Side-chain replacements in a minibinder against a Paenibacillus regulator

The target, a transcriptional regulator from Paenibacillus melissococcoides or possibly one domain of it: MIYVDESTVKVGKVVLPGLFKSLEIKEDARVEEQEIEGKAARPKQATGYEDAKVTLELILEDGPKLTKLQKLAVIQKLFRKPGQARPVMHTIVNEHTAARGISKVIFKNLVTKEQSKNSAMTVSIEFWQYGTVKIVASKKSSKKKE

The starting binder, with two helices and 72 residues: HDEERDKRLREADKRFLESMLAALQEWLEEAEREMEEAKKGGDEEEAEEAREMKEEIEAMMGLFEDFLKALD

The two are predicted to dock like this:
Amino acid sequence: MIYVDESTVKVGKVVLPGLFKSLEIKEDARVEEQEIEGKAARPKQATGYEDAKVTLELILEDGPKLTKLQKLAVIQKLFRKPGQARPVMHTIVNEHTAARGISKVIFKNLVTKEQSKNSAMTVSIEFWQYGTVKIVASKKSSKKKE
Amino acid sequence: HDEERDKRLREADKRFLESMLAALQEWLEEAEREMEEAKKGGDEEEAEEAREMKEEIEAMMGLFEDFLKALD
């Protein structure tokens, strides 16, 4: 039996190290309720979309020539290079993000978990879609469209 | 079972290392452009910093090439 359970994630030019564990992509529409004085009903106003969030989990293990910590050090440099004051945009290439129209991200969160009974390390990475501008709702109404 | 996991690990490491060489090549080209631009602008300190970065990138490329060969 052959397990084909690989989802390669490339960030910039780097194919992320480690064994694929899981990928989650979350998108939310931003919908606000408005309170109208004297009315019980609360109409909704769509104001845009939240940044998409991509959560990736990887398993890092020692290989013959590469340790899990060496692999982690590269992920750390992608997250934050020495001297980098703020997150930068990266391209992301993966079949699932591509299907969701996500190609540019920033690293939002990097979590590592080491357990005494497990030689493998879990790395959890959260990316946020880059380039989404928060839109302050100023539309007066929805126009009927084409 | 263990053989399949070892194969997955070796393949993942190989893809990672091959991509690192490509990333380092791109960084080398950028450092060379920055060095050339600094020389044209007469900024000796910036040109020297770019040259030092180029040398560091070249050393990393050699190291990663050795790691990739060791995976075979």

The target's site includes loops around Val14 and Leu66 and a helical stretch from Gln70 to Leu78, mixing hydrophobic and charged side chains. The binder meets it mainly through its first helix and begins as the running best, on which each variant is built and against which it is judged. Nothing here was measured: all structures and outcomes are computed.

1. Ala23, in the binder's first helix, grazes target Lys13 and Val14. Would a p.Ala23Trp variant lose grip? No, its predicted grip stays about the same, and the replacement is not kept. Tryptophan reaches target Val14, Val74, Lys77, Leu78 and Lys81, while binder Met20 loses Val14. Extra contact alone apparently brings no advantage.

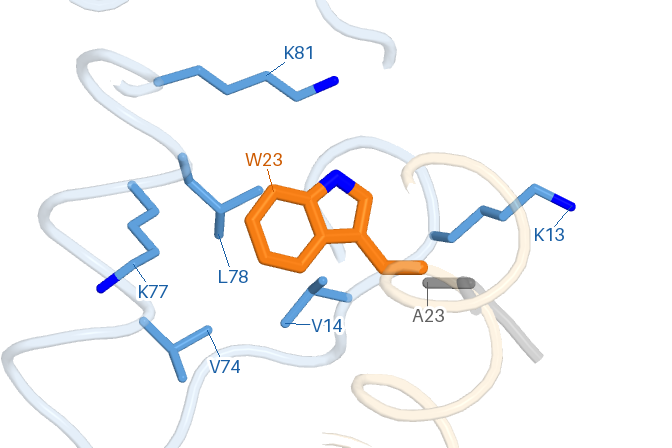
p.Ala23Trp near target Val14, Leu78 and Lys81, with the old side chain gray, the new one orange and target residues blue. These views use one predicted model apiece and draw its polar contacts as dashes; only those that persist from model to model count as bonds in the text.

2. Binder Ala12 brushes target Gly18, and binder Glu26 rests on target Lys13. Would p.Ala12Leu + p.Glu26Arg hurt binding? Yes, it is predicted to hurt badly. No reliable binding arrangement emerges. Leucine may crowd the surface, or arginine may repel the lysine; the pair cannot be separated.

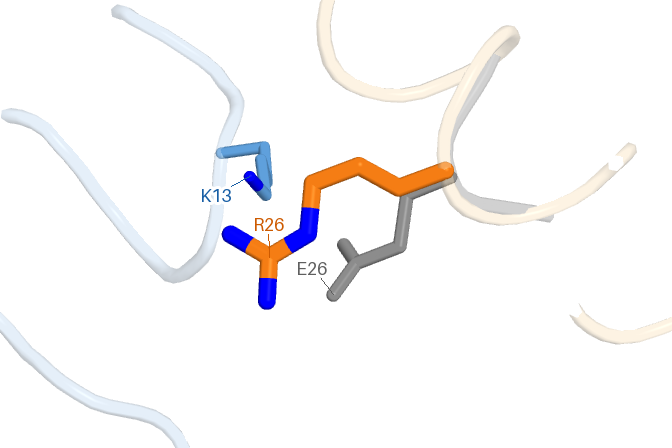
p.Glu26Arg beside target Lys13.

3. Binder Asp13 forms a salt bridge with target Lys71, while binder Ala23 skims target Lys13 and Val14. What is the verdict on p.Asp13Ser + p.Ala23His? Unfavorable: much weaker predicted binding. The complex cannot be placed with confidence. Serine lacks the charge for a salt bridge, though histidine could share the blame.

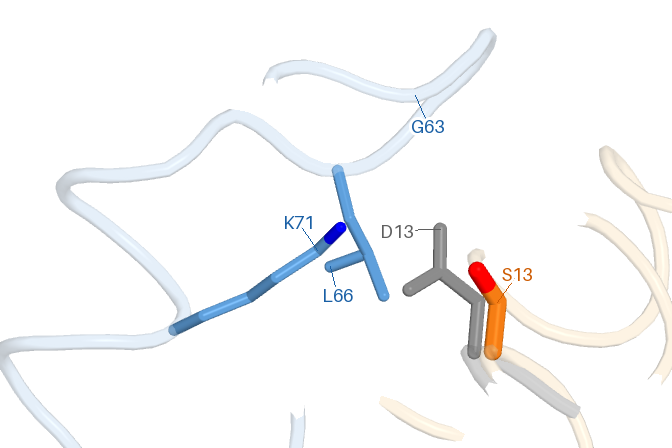
p.Asp13Ser near target Gly63, Leu66 and Lys71.

4. Binder Ser19 lies against target Val14 and Val15, hydrogen bonding to the latter's backbone. Would a p.Ser19Thr variant lose grip? Yes, its grip is expected to loosen. Its position on the target becomes uncertain. Threonine keeps the hydroxyl, but its extra methyl group may not fit so close to the backbone.

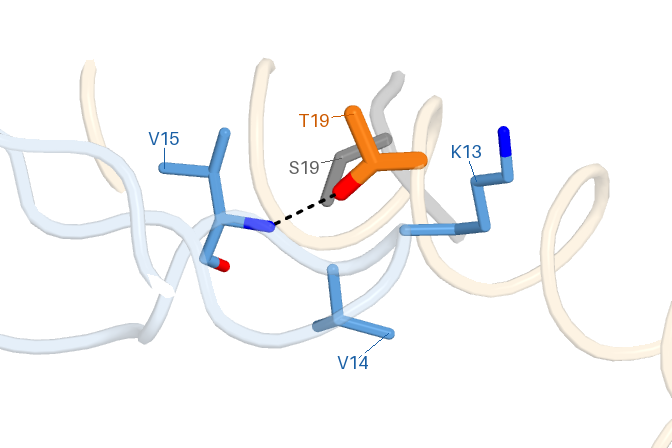
p.Ser19Thr beside target Lys13, Val14 and Val15.

5. Binder Leu9 leans on target Glu61, and binder Ala22 just reaches target Lys13. Would p.Leu9Ser + p.Ala22Trp hurt binding? Yes, it is predicted to hurt. Serine only grazes target Leu19 and Glu61, and tryptophan hardly engages Lys13. Reduced packing at binder position 9 is a plausible but unisolated cause.

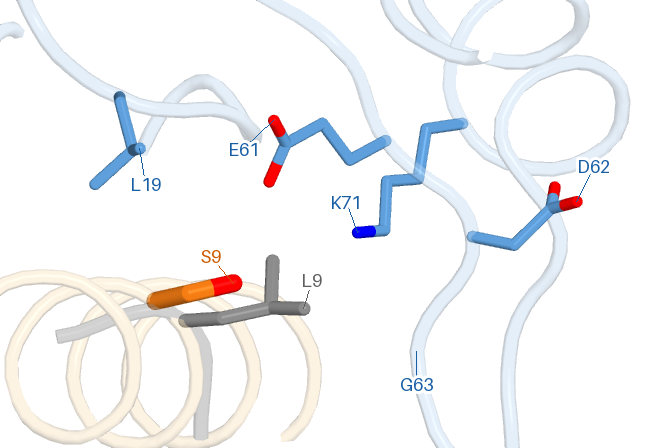
p.Leu9Ser near target Leu19, Glu61 and Lys71.

6. Binder Asp13, in the first helix, pairs with target Lys71. What is the verdict on p.Asp13Ile? Unfavorable: far weaker modelled binding. No dependable arrangement is found. This single replacement suggests that a hydrophobic side chain cannot stand in for the lysine's charged partner.

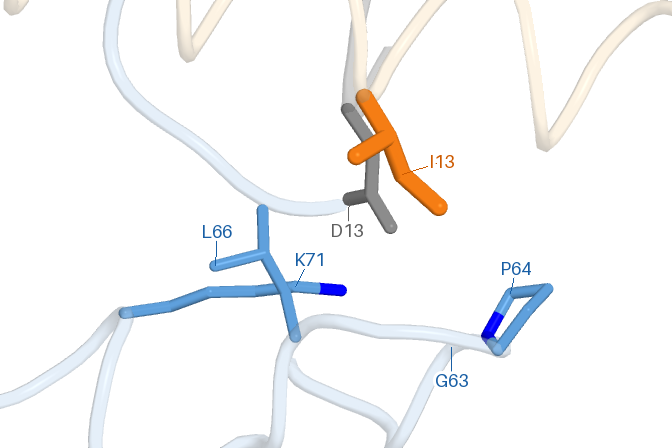
p.Asp13Ile near target Pro64, Leu66 and Lys71.

7. Binder Arg8 sits against target Leu19. Would a p.Arg8Thr variant lose grip? No, its computed grip hardly changes, and the running best stands. Threonine meets the same leucine, so arginine's length and charge seem dispensable here.

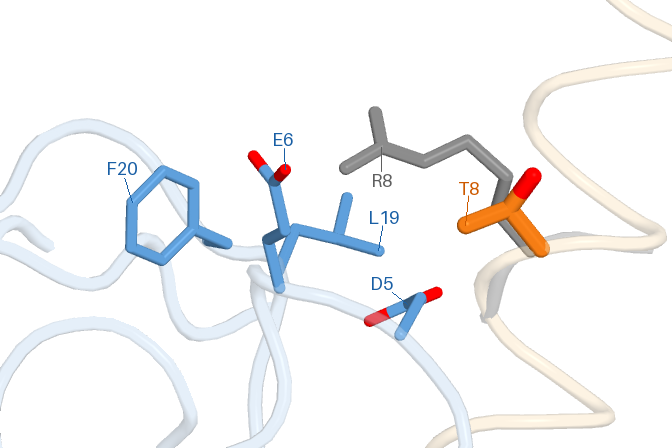
p.Arg8Thr near target Asp5, Leu19 and Phe20.

8. Binder Ala23 has only slight contact with target Lys13 and Val14. Would p.Ala23Glu hurt binding? No, it is predicted to help greatly, and this becomes the running best. Glutamate hydrogen bonds to the backbone of target Lys13 and packs against Val14. The binder shifts, its Asp6, Asp13 and Arg15 settling against target Pro64, Lys71 and Val15 respectively, while its Arg5 and Arg8 leave target Leu19. The backbone bond probably anchors the new arrangement.

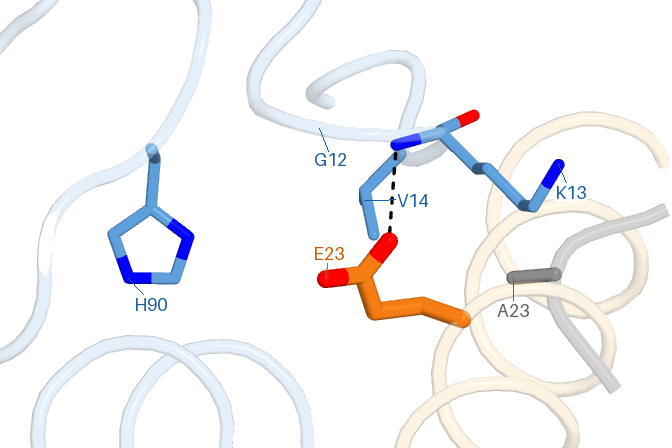
p.Ala23Glu beside target Gly12, Lys13 and Val14.

9. Binder Ser19 touches target Val14 and bonds to the backbone of Val15. What is the verdict on p.Ser19Lys? Unfavorable: much weaker predicted binding. The binder has no convincing placement. Together with the threonine result, this suggests a snug spot suited to a small hydroxyl-bearing side chain.

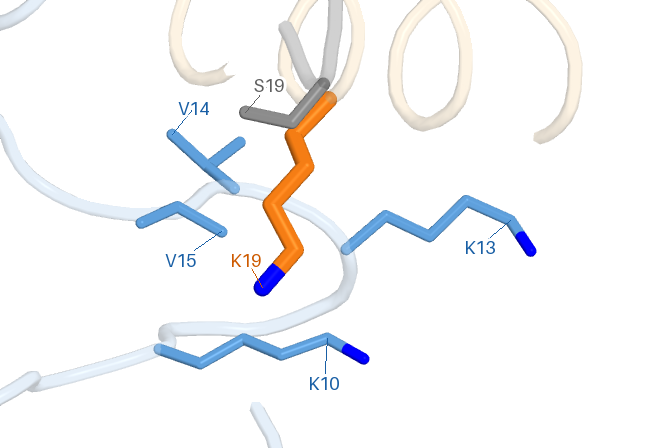
p.Ser19Lys near target Lys13, Val14 and Val15.

10. Binder Glu23 holds the backbone of target Lys13 and lies against Val14. Would a p.Glu23Leu variant lose grip? Yes, its modelled grip loosens sharply. Leucine packs on Lys13 but cannot make the side-chain hydrogen bond. The binder moves, and the contacts gained with target Pro64, Lys71 and Val15 in variant 8 are undone, supporting the idea of a polar anchor.

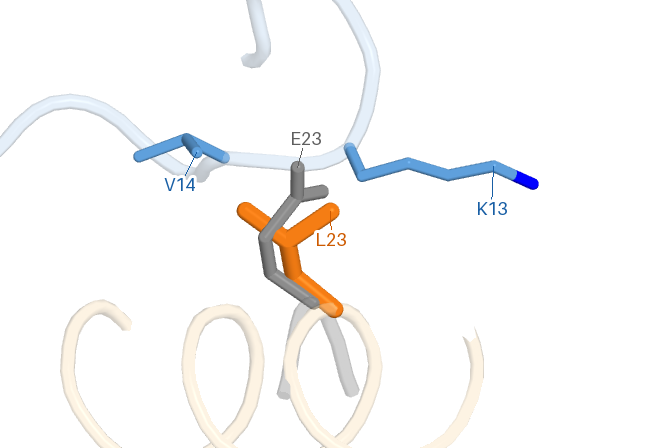
p.Glu23Leu beside target Lys13 and Val14.

11. Binder Asp13 touches target Leu66 and pairs with Lys71; binder Phe16 nestles among target Val14, Pro17, Lys71, Val74 and Ile75. Would p.Asp13Tyr + p.Phe16Ile hurt binding? Yes, the predicted harm is large. No trustworthy arrangement appears. Both a charge and a broad aromatic surface are removed, so the ring's own contribution remains unknown.

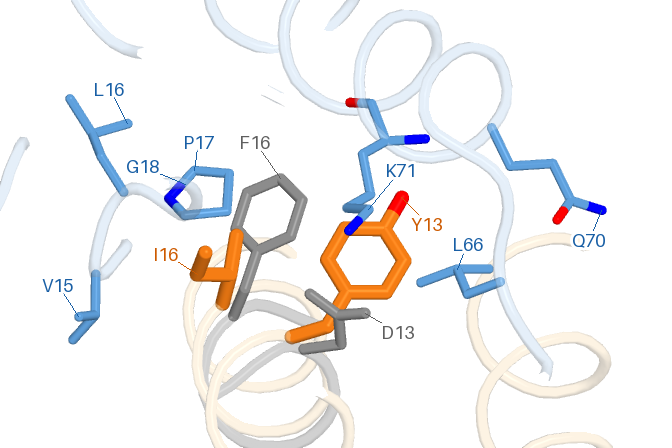
p.Asp13Tyr + p.Phe16Ile near target Pro17, Leu66 and Lys71.

12. Binder Leu9 now only brushes target Glu61, Asp62, Gly63 and Lys71. What is the verdict on p.Leu9Met? Favorable: stronger predicted binding, making it the running best. Methionine touches the same residues just as lightly, and some contacts elsewhere disappear. Its flexibility may suit the loop, but the contacts do not explain the gain.

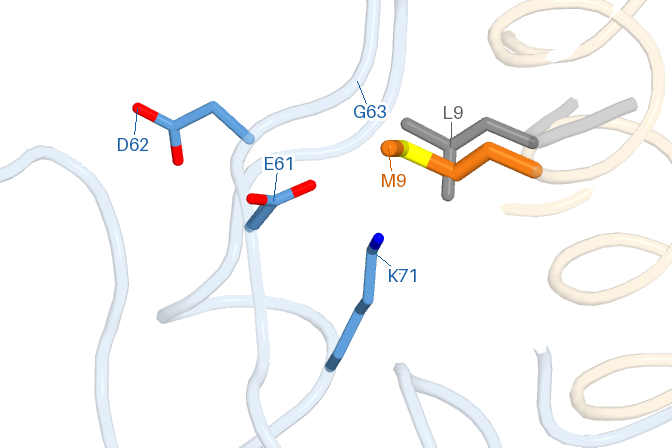
p.Leu9Met near target Glu61, Asp62, Gly63 and Lys71.

13. Leu71, in the binder's second helix, rests on target Lys65. Would a p.Leu71Gln variant lose grip? Yes, its grip is expected to loosen greatly. Glutamine keeps that contact, but binder Asp13 loses packing against target Leu66 and Lys71, and binder Phe16 leaves target Ile75. The hydrophobic leucine may help position the first helix indirectly.

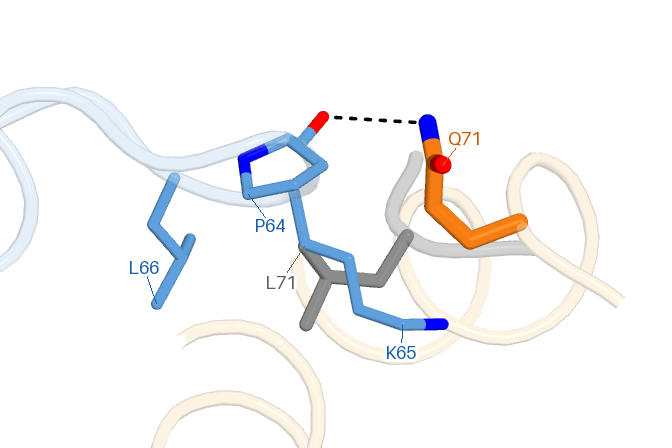
p.Leu71Gln beside target Pro64, Lys65 and Leu66.

14. Binder Glu11, in the first helix, has no consistent target contact. Would p.Glu11Leu hurt binding? No, little effect is predicted, and it is not carried forward. Leucine makes no lasting contact either, as fits a position outside the interface.

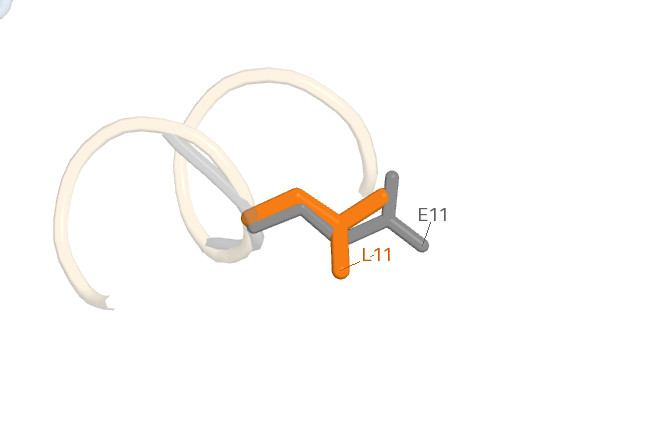
p.Glu11Leu, with no target residue close enough to draw.

15. Glu56, in the binder's second helix, lies against target Pro82. What is the verdict on p.Glu56Gln? Indifferent: no real change in computed binding, so glutamate stays. The similarly shaped glutamine still meets the proline, suggesting that this contact needs no charge.

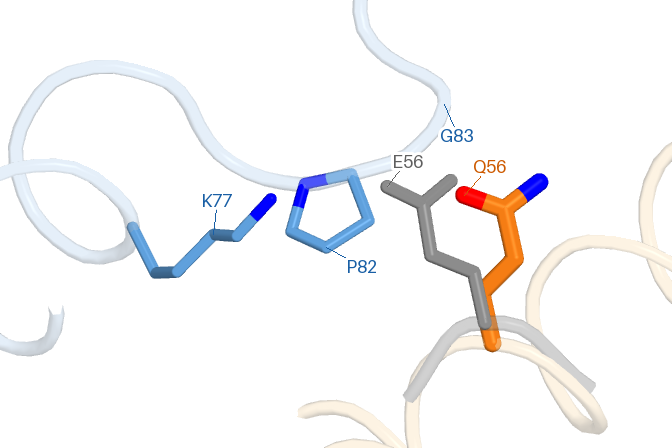
p.Glu56Gln near target Lys77, Pro82 and Gly83.

16. Binder Asp13 packs against target Leu66 and Lys71 and forms a salt bridge with the latter. Would a p.Asp13Gln variant lose grip? Yes, its predicted grip weakens severely. Its placement becomes unreliable. Glutamine is polar but longer and neutral, so aspartate's charge, perhaps with its short reach, seems to be what matters.

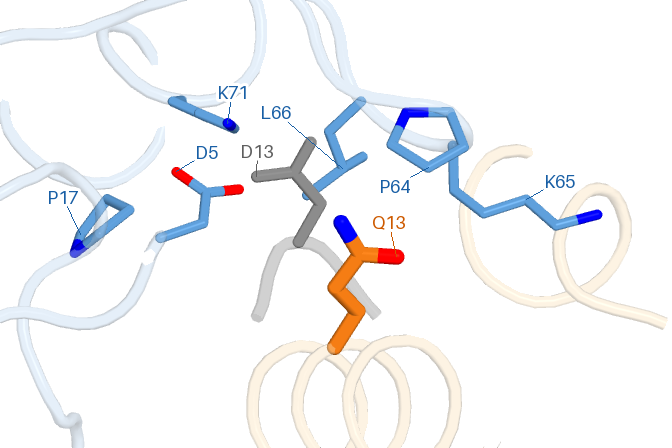
p.Asp13Gln near target Lys65, Leu66 and Lys71.

17. Binder Arg10 grazes target Pro64, and binder Trp27 covers target Leu78, Lys81 and Pro82. Would p.Arg10Glu + p.Trp27Asp hurt binding? No, it is expected to help, and both replacements enter the running best. Glu10 forms a salt bridge with target Lys65, and Asp27 with target Lys81, which binder Glu30 releases. Binder Phe16 also gains target Leu16. Acids plausibly suit these lysines, though this variant cannot apportion the credit.

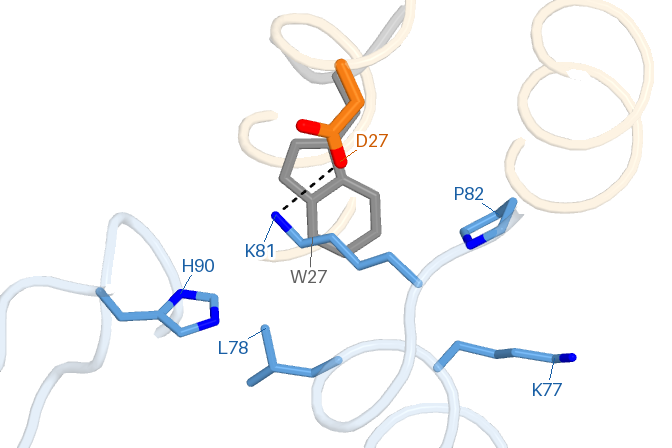
p.Trp27Asp near target Leu78, Lys81 and Pro82.

18. Binder Ala12 now meets target Tyr3, while second-helix Phe67 lies on target Leu66, Gln70 and Val74. What is the verdict on p.Ala12Ser + p.Phe67Tyr? Unfavorable: far weaker predicted binding. Serine hydrogen bonds to the backbone of target Gly18, while tyrosine packs on target Lys65 and Leu66, no longer on Gln70 or Val74. Either added hydroxyl could be disturbing a nonpolar contact.

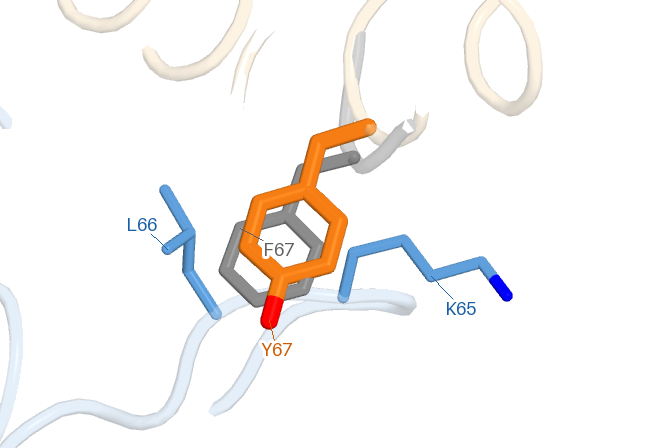
p.Phe67Tyr beside target Lys65 and Leu66.

19. Binder Glu10 pairs with target Lys65. Would a p.Glu10Arg variant lose grip? Yes, its modelled grip loosens greatly. Arginine finds no steady partner and the binder shifts, losing packing on target Pro64, Lys71 and Leu16. With Asp27 still present, this isolates the value of Glu10, probably its attraction to the lysine. Any separate benefit of Asp27 remains unshown.

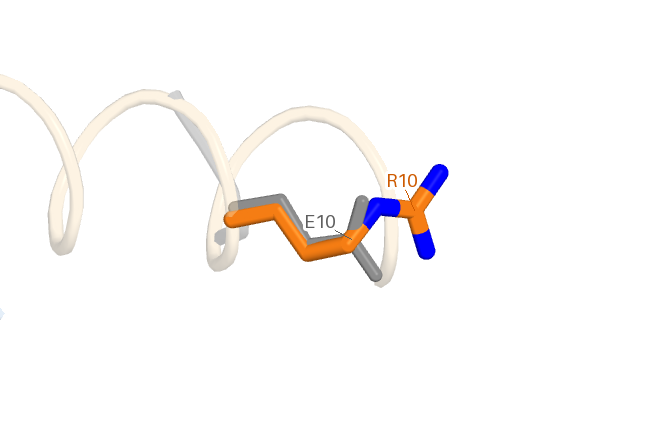
p.Glu10Arg, with no target residue near enough to be shown.

The overall best is variant 17, carrying p.Leu9Met + p.Arg10Glu + p.Ala23Glu + p.Trp27Asp. Its interface is confidently modelled, and it is predicted to bind far better than the starting design.

Its sequence: HDEERDKRMEEADKRFLESMLAELQEDLEEAEREMEEAKKGGDEEEAEEAREMKEEIEAMMGLFEDFLKALD

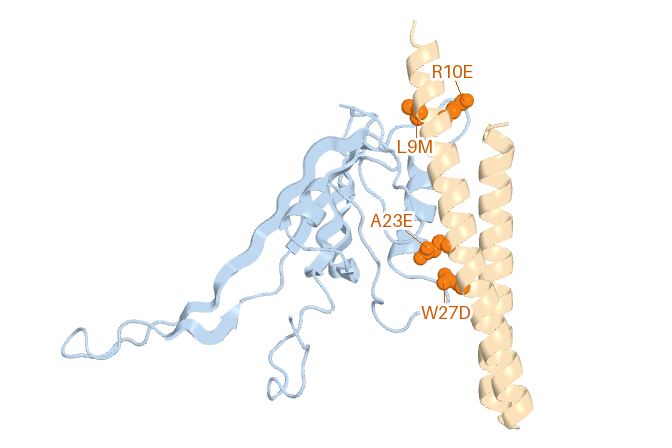
The final complex, with the target pale blue, the binder pale orange and side chains that differ from the start as orange spheres.

For this target, the predictions favor acidic side chains around a hydrophobic center. The best-supported binder acids are Asp13 for target Lys71, Glu10 for target Lys65, and Glu23 for the backbone of target Lys13, with a further salt bridge to Lys81 in the final model. Binder Glu26 and Asp27 pair with target Lys13 and Lys81 respectively, but neither was tested alone. Binder position 19 favors serine, bonded to the backbone of target Val15.

At the center, binder Phe16, Met20, Phe64 and Phe67 gather around target Val74, although their individual contributions are unresolved. The models also prefer methionine to leucine at binder position 9, and leucine to glutamine at 71. Binder positions 8, 11 and 56 tolerate the replacements tried.

The predictions argue against neutralizing binder Asp13, reversing the charge at position 10, enlarging Ser19, or trading Glu23 for a hydrophobic residue. Bulk that merely adds contact is not enough: this surface appears to reward well-placed charges and backbone hydrogen bonds.